The target was a carrier domain-containing protein from Pseudomonadota, possibly a single domain of it: MEPSVHAVQTLDSETLNRWILVYLATIIGEPTDSLDASDLLSEYDLDSIDAVTMAIELQNTFKLRVHPETFMRRTESVYDVVARLV

The starting binder was a nanobody (VHH): EVQLVESGGGVVQPGGSLRLSCAASGSIDGLDFMAWYRQAPGKQRELVALIFSDGRTDSADSVKGRFTISRVNAKDTVYLQMNSLRPEDTALYYCYMYLSDDDGSKQYWGQGTLVTVSS

Predicted starting complex, target first:
């Protein structure tokens, strides 16, 4: 999605955290500022379609390797996911 | 290298049925996930049905009860049974497979098979 005529994109934890929180907020219908990256993923009550869709979108957006079940792991937070990706 | 070949698309009337097939060629050791996506003209591609290696399945609300994903365990083939088809199901349907093991992960997309639902 990034126009990349001349810019080098730098991937960092803050960019990934923000993207994921914005996506989650859209799915659950909450303001992004009400979400905390330290909350467990299980608290969002994502169905598998939403979770897998988000994982594939993340992979394609940032050219990362993201397992389709990444956002279905009940004992992880957004921080935990991002730590494995950077 | 894995190549995915879809088949089974075509033109049907509303209320009709189609069965899509996706066959993988090559080695698919480490298969974790298979899915069907669709993309209607002017719309974003959307996930419609999924099946994990342990047999769990799910489908999007828009097709729930009408579309069923399945897999034959002895084959590297996934199916999408589409019943009670509606004009809004008209789209290019893509097979997707995700493979991972200790050496890395790979995703594969098919070229798509067209489903047209019209009177």
């Amino acid at each position: 999605m990034e126009p990349s005529v001349h810019a080098v994109q730098t991937l960092d934890s803050e960019t990934l955290n923000r993207w994921i929180l914005v996506y989650l907020a859209t799915i659950i219908g909450e303001p992004t500022d009400s979400l905390d990256a330290s909350d467990l993923l299980s608290e969002y009550d994502l169905d598998s379609i939403d979770a897998v869709t988000m994982a594939i979108e993340l992979q394609n957006t940032f050219k990362l390797r993201v397992h389709p079940e990444t956002f279905m792991r009940r004992t992880e937070s957004v921080y935990d996911v991002v730590a494995r990706l950077v | 290298e894995v190549q995915l070949v879809e088949s089974g698309g075509g033109v049907v009337q509303p209320g009709g049925s189609l069965r899509l097939s996706c066959a993988a060629s090559g080695s698919i050791d480490g298969l974790d996930f298979m899915a069907w996506y669709r993309q209607a003209p002017g719309k974003q591609r959307e996930l419609v049905a999924l099946i994990f290696s342990d047999g769990r399945t799910d489908s999007a609300d828009s097709v729930k009860g009408r579309f069923t994903i399945s897999r034959v365990n002895a084959k590297d083939t996934v199916y999408l049974q589409m019943n009670s088809l509606r004009p809004e199901d008209t789209a290019l349907y893509y097979c997707y497979m995700y493979l991972s093991d200790d050496d890395g992960s790979k995703q594969y997309w098919g070229q798509g098979t067209l489903v047209t639902v019209s009177s």

The site on the target comprised the helical residues Ser48, Ile49, Val52, Thr53, Ile56, Gln59 and Asn60, together with the loop residues Asp47, Leu64 to Glu69, and Met72. Residues are numbered sequentially along each chain, not by an antibody scheme. All structures were computed, and every outcome came from comparing predicted interfaces rather than from measurement.

## Mutant 1: R56I/D103Y/G104I

R56I/D103Y/G104I was a poorer predicted binder than the starting design. Arg56 in CDR2 had formed a salt bridge with target Glu69, whereas isoleucine found no steady partner. In CDR3, Tyr103 lost a glancing contact with target Arg65, and Ile104 only grazed that residue, as glycine had. The missing charge pair was a plausible cause, although it was not tested alone.

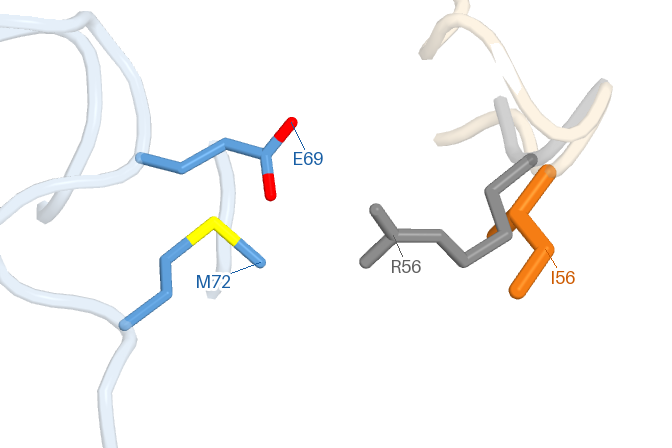
R56I near target Glu69 and Met72, with the old side chain in gray, the new one in orange and target residues in blue. Dashes in these pictures mark polar contacts in a single prediction; the discussion ignores those that don't recur across predictions.

## Mutant 2: F33L

F33L was predicted to be advantageous and became the best design so far. In CDR1, phenylalanine had rested against target Val52 and Pro68, while leucine kept only Pro68. The binder's Asp32 and Tyr98 lost interactions with target His67, but Tyr98 gained hydrogen bonds to target Gln59 and the Val66 backbone. The smaller side chain may have let CDR3 settle more favorably.

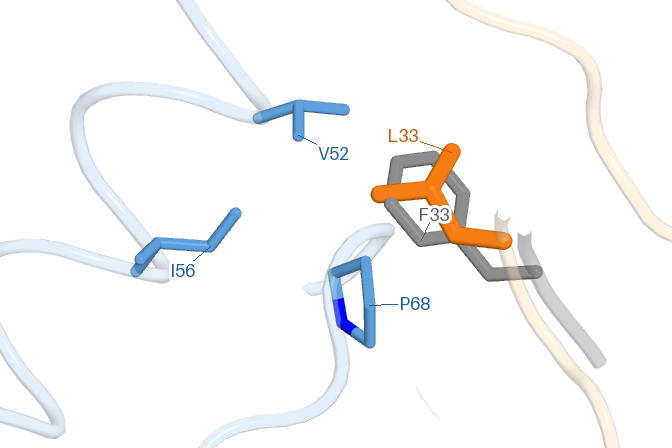
F33L with target Val52, Ile56 and Pro68.

## Mutant 3: F52W/D58W/D102N

F52W/D58W/D102N came out far behind the F33L design in the prediction. In CDR2, Phe52 had lain against target Ser48, Val52, Glu69 and Met72, and Asp58 against target Ser48 and Ile49. Asp102 in CDR3 had merely brushed target Arg65. The mutant could not be placed reliably, so its contacts were unknown. Two tryptophans may have crowded the CDR2 surface.

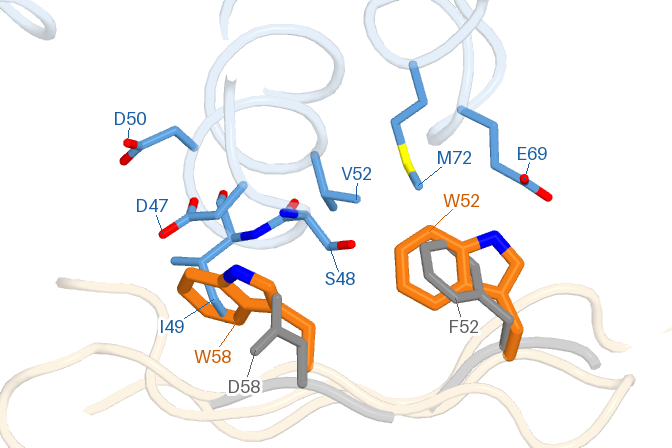
F52W and D58W, laid onto the earlier design's pose, near target Ser48, Ile49, Val52, Glu69 and Met72.

## Mutant 4: D32Y/S105A/Q107T

D32Y/S105A/Q107T was predicted to be severely damaging. In CDR1, Tyr32 reached target His67, Pro68 and Glu69, hydrogen-bonding to the last, where aspartate had only skimmed His67. However, CDR3 lost the hydrogen bonds from Ser105 to target Gln59 and from Gln107 to target Asn60, and the binder's Leu33 left target Pro68. These losses may have outweighed the added aromatic contact.

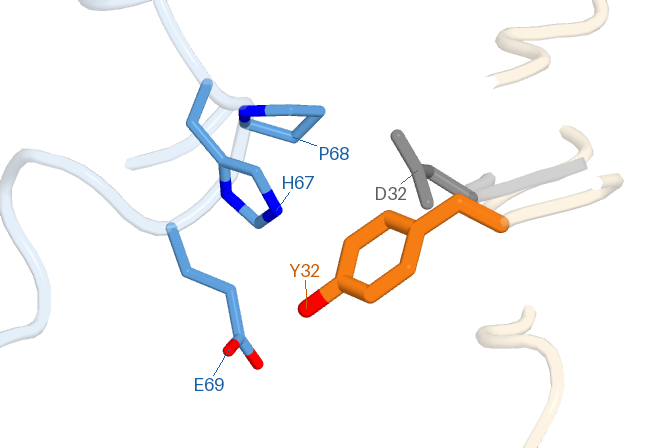
D32Y with target His67, Pro68 and Glu69.

## Mutant 5: L33V

L33V gave a poorer predicted binder than the F33L design. Valine still met target Pro68, but the binder's Tyr98 lost its hydrogen bonds to target Gln59 and Val66. Binder Asp32 regained its bond to target His67 while approaching the like-charged Glu69. Smaller was therefore not simply better: of the three residues tried, only leucine appeared to support the Tyr98 bonds.

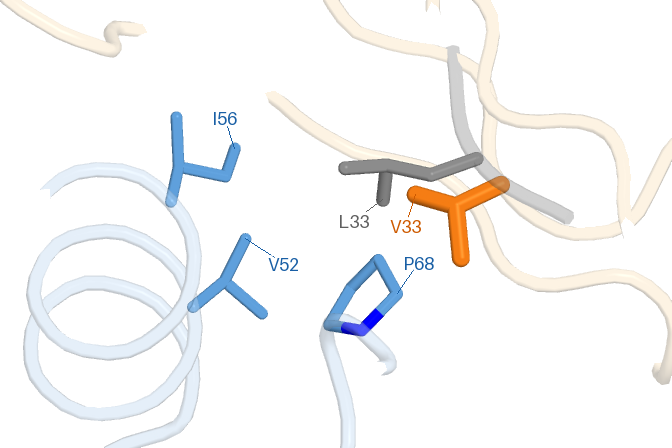
L33V with target Val52, Ile56 and Pro68.

## Mutant 6: K106Y

K106Y was predicted to be tolerated, with essentially no change, and was not retained. Neither lysine nor tyrosine at this CDR3 position made lasting contact with the target, consistent with the neutral result.

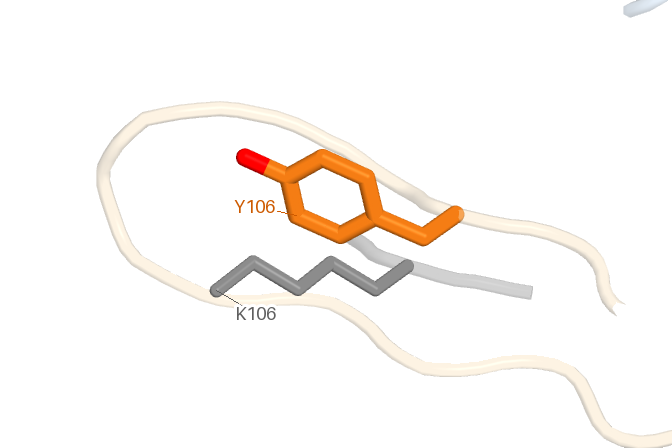
K106Y, with no target residue close enough to be drawn.

## Mutant 7: Y98W

Y98W came out ahead in the prediction and joined F33L in the best design so far. Tyrosine in CDR3 had hydrogen-bonded to target Gln59 and the Val66 backbone and leaned on Pro68. Tryptophan gave up the backbone bond but kept the Gln59 bond and covered both His67 and Pro68. The binder's Asp32 also recovered its bond to target His67. The indole probably suited this loop by offering a broader ring while retaining a hydrogen-bond donor.

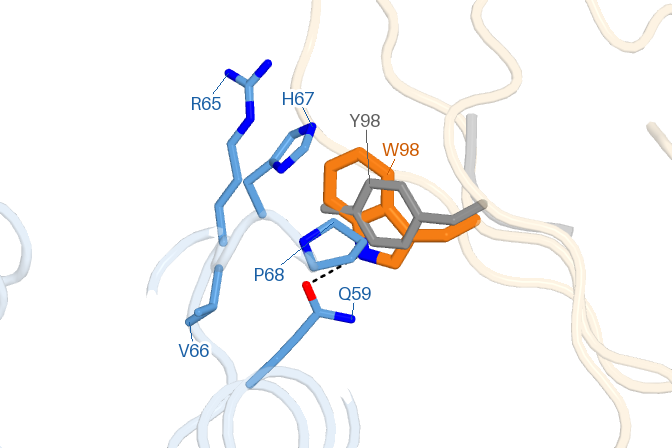
Y98W with target Gln59 and the stretch from Arg65 to Pro68.

## Mutant 8: D103E/G104E/K106F

D103E/G104E/K106F was a better predicted binder, and all three CDR3 mutations were carried forward. Phe106 lay against target Gln59 and Arg65, where lysine had made no steady contact. Glu103 now grazed target Arg65, while position 104 ceased to. Binder Trp98 gained a hydrogen bond to the target Val66 backbone, and the Ser100 backbone gained one to target Arg65, although Asp58 lost its bond to target Ser48. A closer fit of CDR3 along the target loop was a likely explanation, but no single mutation could be credited.

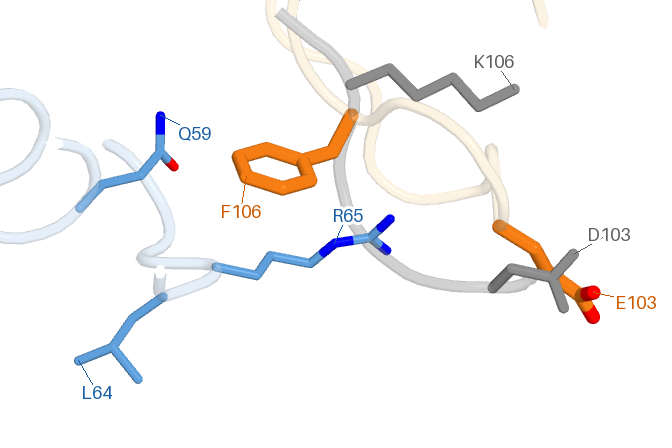
K106F and D103E with target Gln59, Leu64 and Arg65.

## Mutant 9: F52Y

Prediction placed F52Y far behind the best design so far. Tyrosine kept contact with target Val52 and Glu69 but lost Ser48 and Met72. The binder's Leu50 also left target Ser48, though Asp58 regained a hydrogen bond to it. The added hydroxyl may have been hard to accommodate in this partly nonpolar patch.

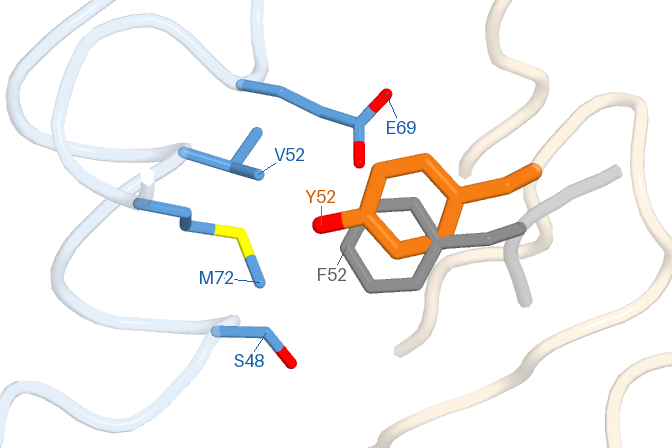
F52Y with target Ser48, Val52, Glu69 and Met72.

## Mutant 10: Y96Q/S100V/F106Y

The CDR3 combination Y96Q/S100V/F106Y was a much poorer predicted binder. Gln96 scarcely reached target Ile56, which tyrosine had covered. Val100 touched target His67 and Pro68 but lacked serine's backbone bond to Arg65, and Tyr106 lost phenylalanine's contacts with target Gln59 and Arg65. Hydrogen bonds from binder Asp32 and Trp98 also disappeared. With so many changes, the decline could not be assigned to one mutation.

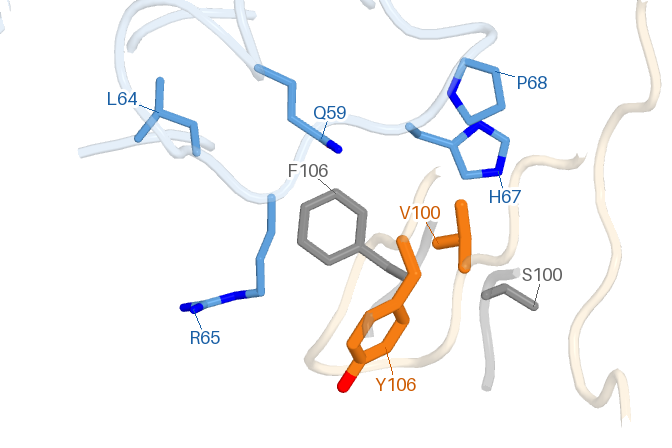
F106Y and S100V with target Gln59, Leu64, Arg65, His67 and Pro68.

## Mutant 11: F52R

F52R was predicted to be damaging. Arg52 formed a salt bridge with target Glu69, but the binder's Arg56 lost its own, so one charge pair merely replaced another. Phenylalanine's contacts with target Ser48, Val52 and Met72 were lost as well. As with tyrosine, a more polar side chain seemed less suited to this patch.

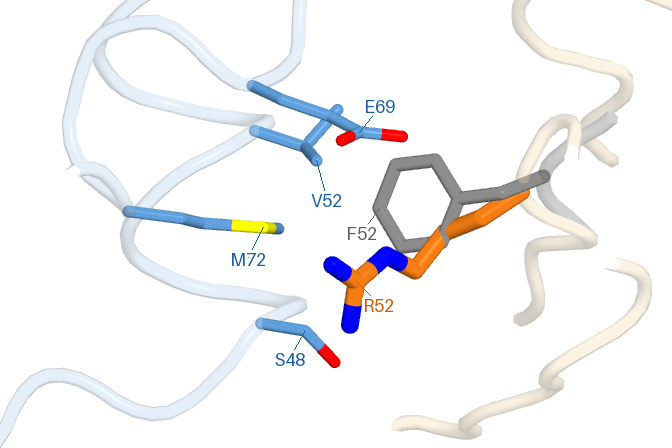
F52R with target Ser48, Val52, Glu69 and Met72.

## Mutant 12: Y96R

Y96R fell far behind in the prediction. Arginine only brushed target Ile56 and Gln59, whereas the tyrosine ring had sat against Ile56. Binder Trp98 picked up that contact, but Phe52 left target Val52, and the Asp32 hydrogen bond and Arg56 salt bridge were lost. Together with the Gln96 mutant, this suggested that the nonpolar target Ile56 was better covered by a ring than by a flexible polar chain.

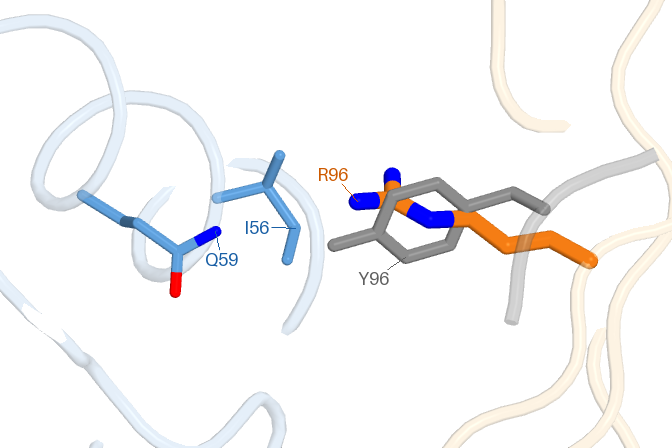
Y96R with target Ile56 and Gln59.

## Mutant 13: Q107T

Q107T alone was predicted to be strongly damaging. Glutamine had hydrogen-bonded to target Gln59 and Asn60, while threonine made only a faint contact with Gln59, probably because it was too short. Across the interface, binder Leu50 and Phe52 left target Ser48, and Asp32 lost its bond to target His67, despite new contacts elsewhere. This mutation may also have accounted for much of the decline in mutant 4.

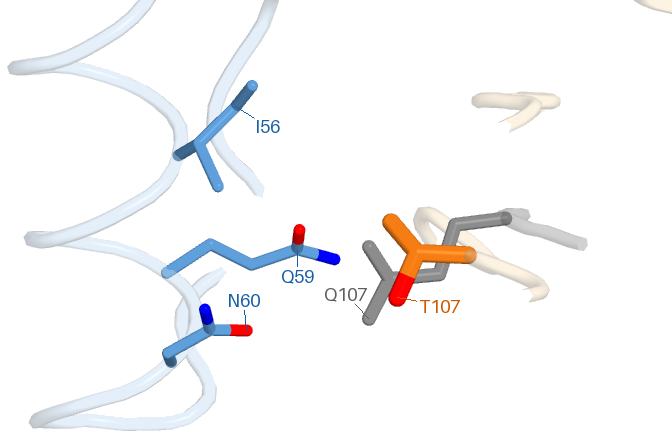
Q107T with target Ile56, Gln59 and Asn60.

## Mutant 14: E103D

E103D came out about level in the prediction, and Glu103 was kept. Glutamate had only grazed target Arg65, and the shorter aspartate had no steady contact. D103E therefore probably contributed little to the gain in mutant 8.

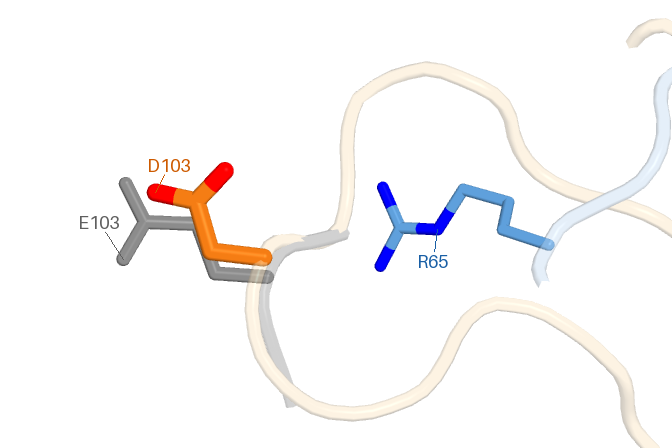
E103D with target Arg65.

## Mutant 15: D32L/L50R/F106Y

D32L/L50R/F106Y was a far poorer predicted binder. Asp32 had hydrogen-bonded to target His67, Leu50 in CDR2 had nestled against target Ser48, Ile49 and Val52, and Phe106 had met target Gln59 and Arg65. No dependable arrangement emerged for the mutant complex. Forcing a charged arginine against the nonpolar helix face was one possible cause, but the mutations were not separated.

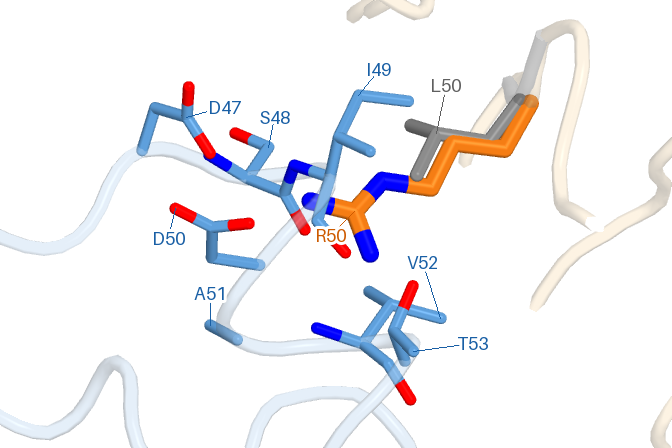
L50R, laid onto the earlier design's pose, near target residues Asp47 to Thr53.

## Mutant 16: W98Y/E103D/F106Y

W98Y/E103D/F106Y came out behind in the prediction. Tyr98 preserved the hydrogen bonds to target Gln59 and Val66, but its other contacts shrank from the Arg65–Pro68 stretch to Pro68 alone. Tyr106 lost target Gln59 and Arg65, and binder Gln107 lost its bond to Gln59. Asp103 grazed target Arg65 as glutamate had. Since E103D alone was neutral, the two aromatic mutations were the likelier causes.

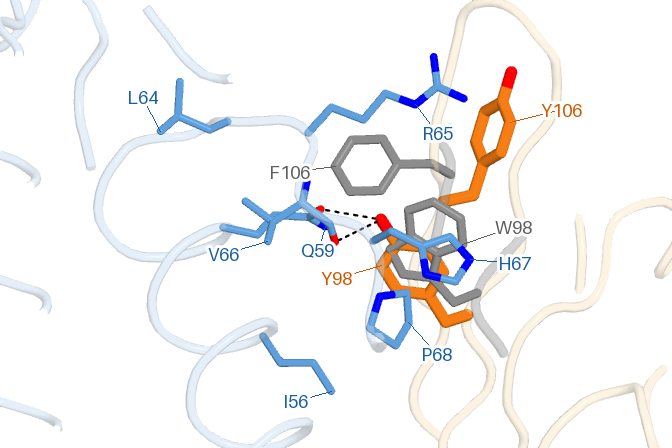
W98Y and F106Y with target Ile56, Gln59 and Leu64 to Pro68.

## Final design

The best design overall was mutant 8, carrying F33L/Y98W/D103E/G104E/K106F. It was a far better predicted binder than the starting design, and its interface was modelled with confidence.

Its sequence was: EVQLVESGGGVVQPGGSLRLSCAASGSIDGLDLMAWYRQAPGKQRELVALIFSDGRTDSADSVKGRFTISRVNAKDTVYLQMNSLRPEDTALYYCYMWLSDDEESFQYWGQGTLVTVSS

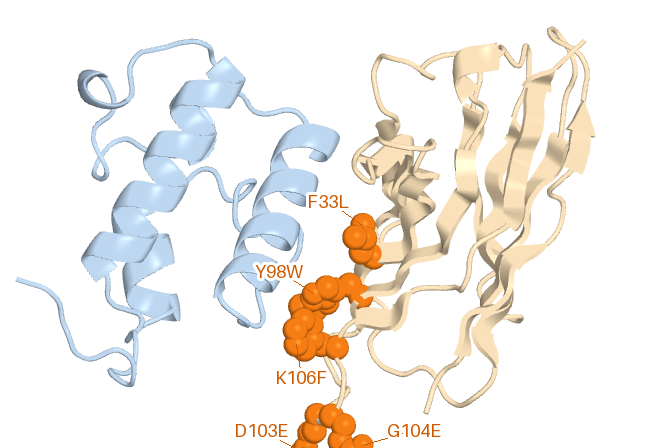
The final complex, with the target in pale blue, the binder in pale orange and side chains differing from the start as orange spheres.

## What the predictions favored

Along the target's helical face, the predictions favored nonpolar cover. Binder Leu47 in the framework and Leu50 lay against target Ile49 and Val52, Phe52 spanned target Val52 and Met72, and Tyr96 covered target Ile56. Along the target's Arg65–Pro68 loop, they favored a mid-sized leucine at binder position 33 and a broad, hydrogen-bonding tryptophan at 98. Phe106 added contact there, though its contribution was never isolated.

Polar anchors completed the interface. Binder Gln107 supplied an amide long enough to reach target Gln59 and Asn60, Arg56 paired with target Glu69, Asp32 bonded to target His67, and the Ser100 backbone bonded to target Arg65. Of these, only Gln107 was tested alone.

The predictions argued against tyrosine or arginine at binder position 52, flexible polar side chains at 96, phenylalanine or valine at 33, and shortening Gln107 to threonine. On weaker evidence from combined mutations, they also disfavored added bulk or charge where CDR2 met the target's Ile49 and Val52.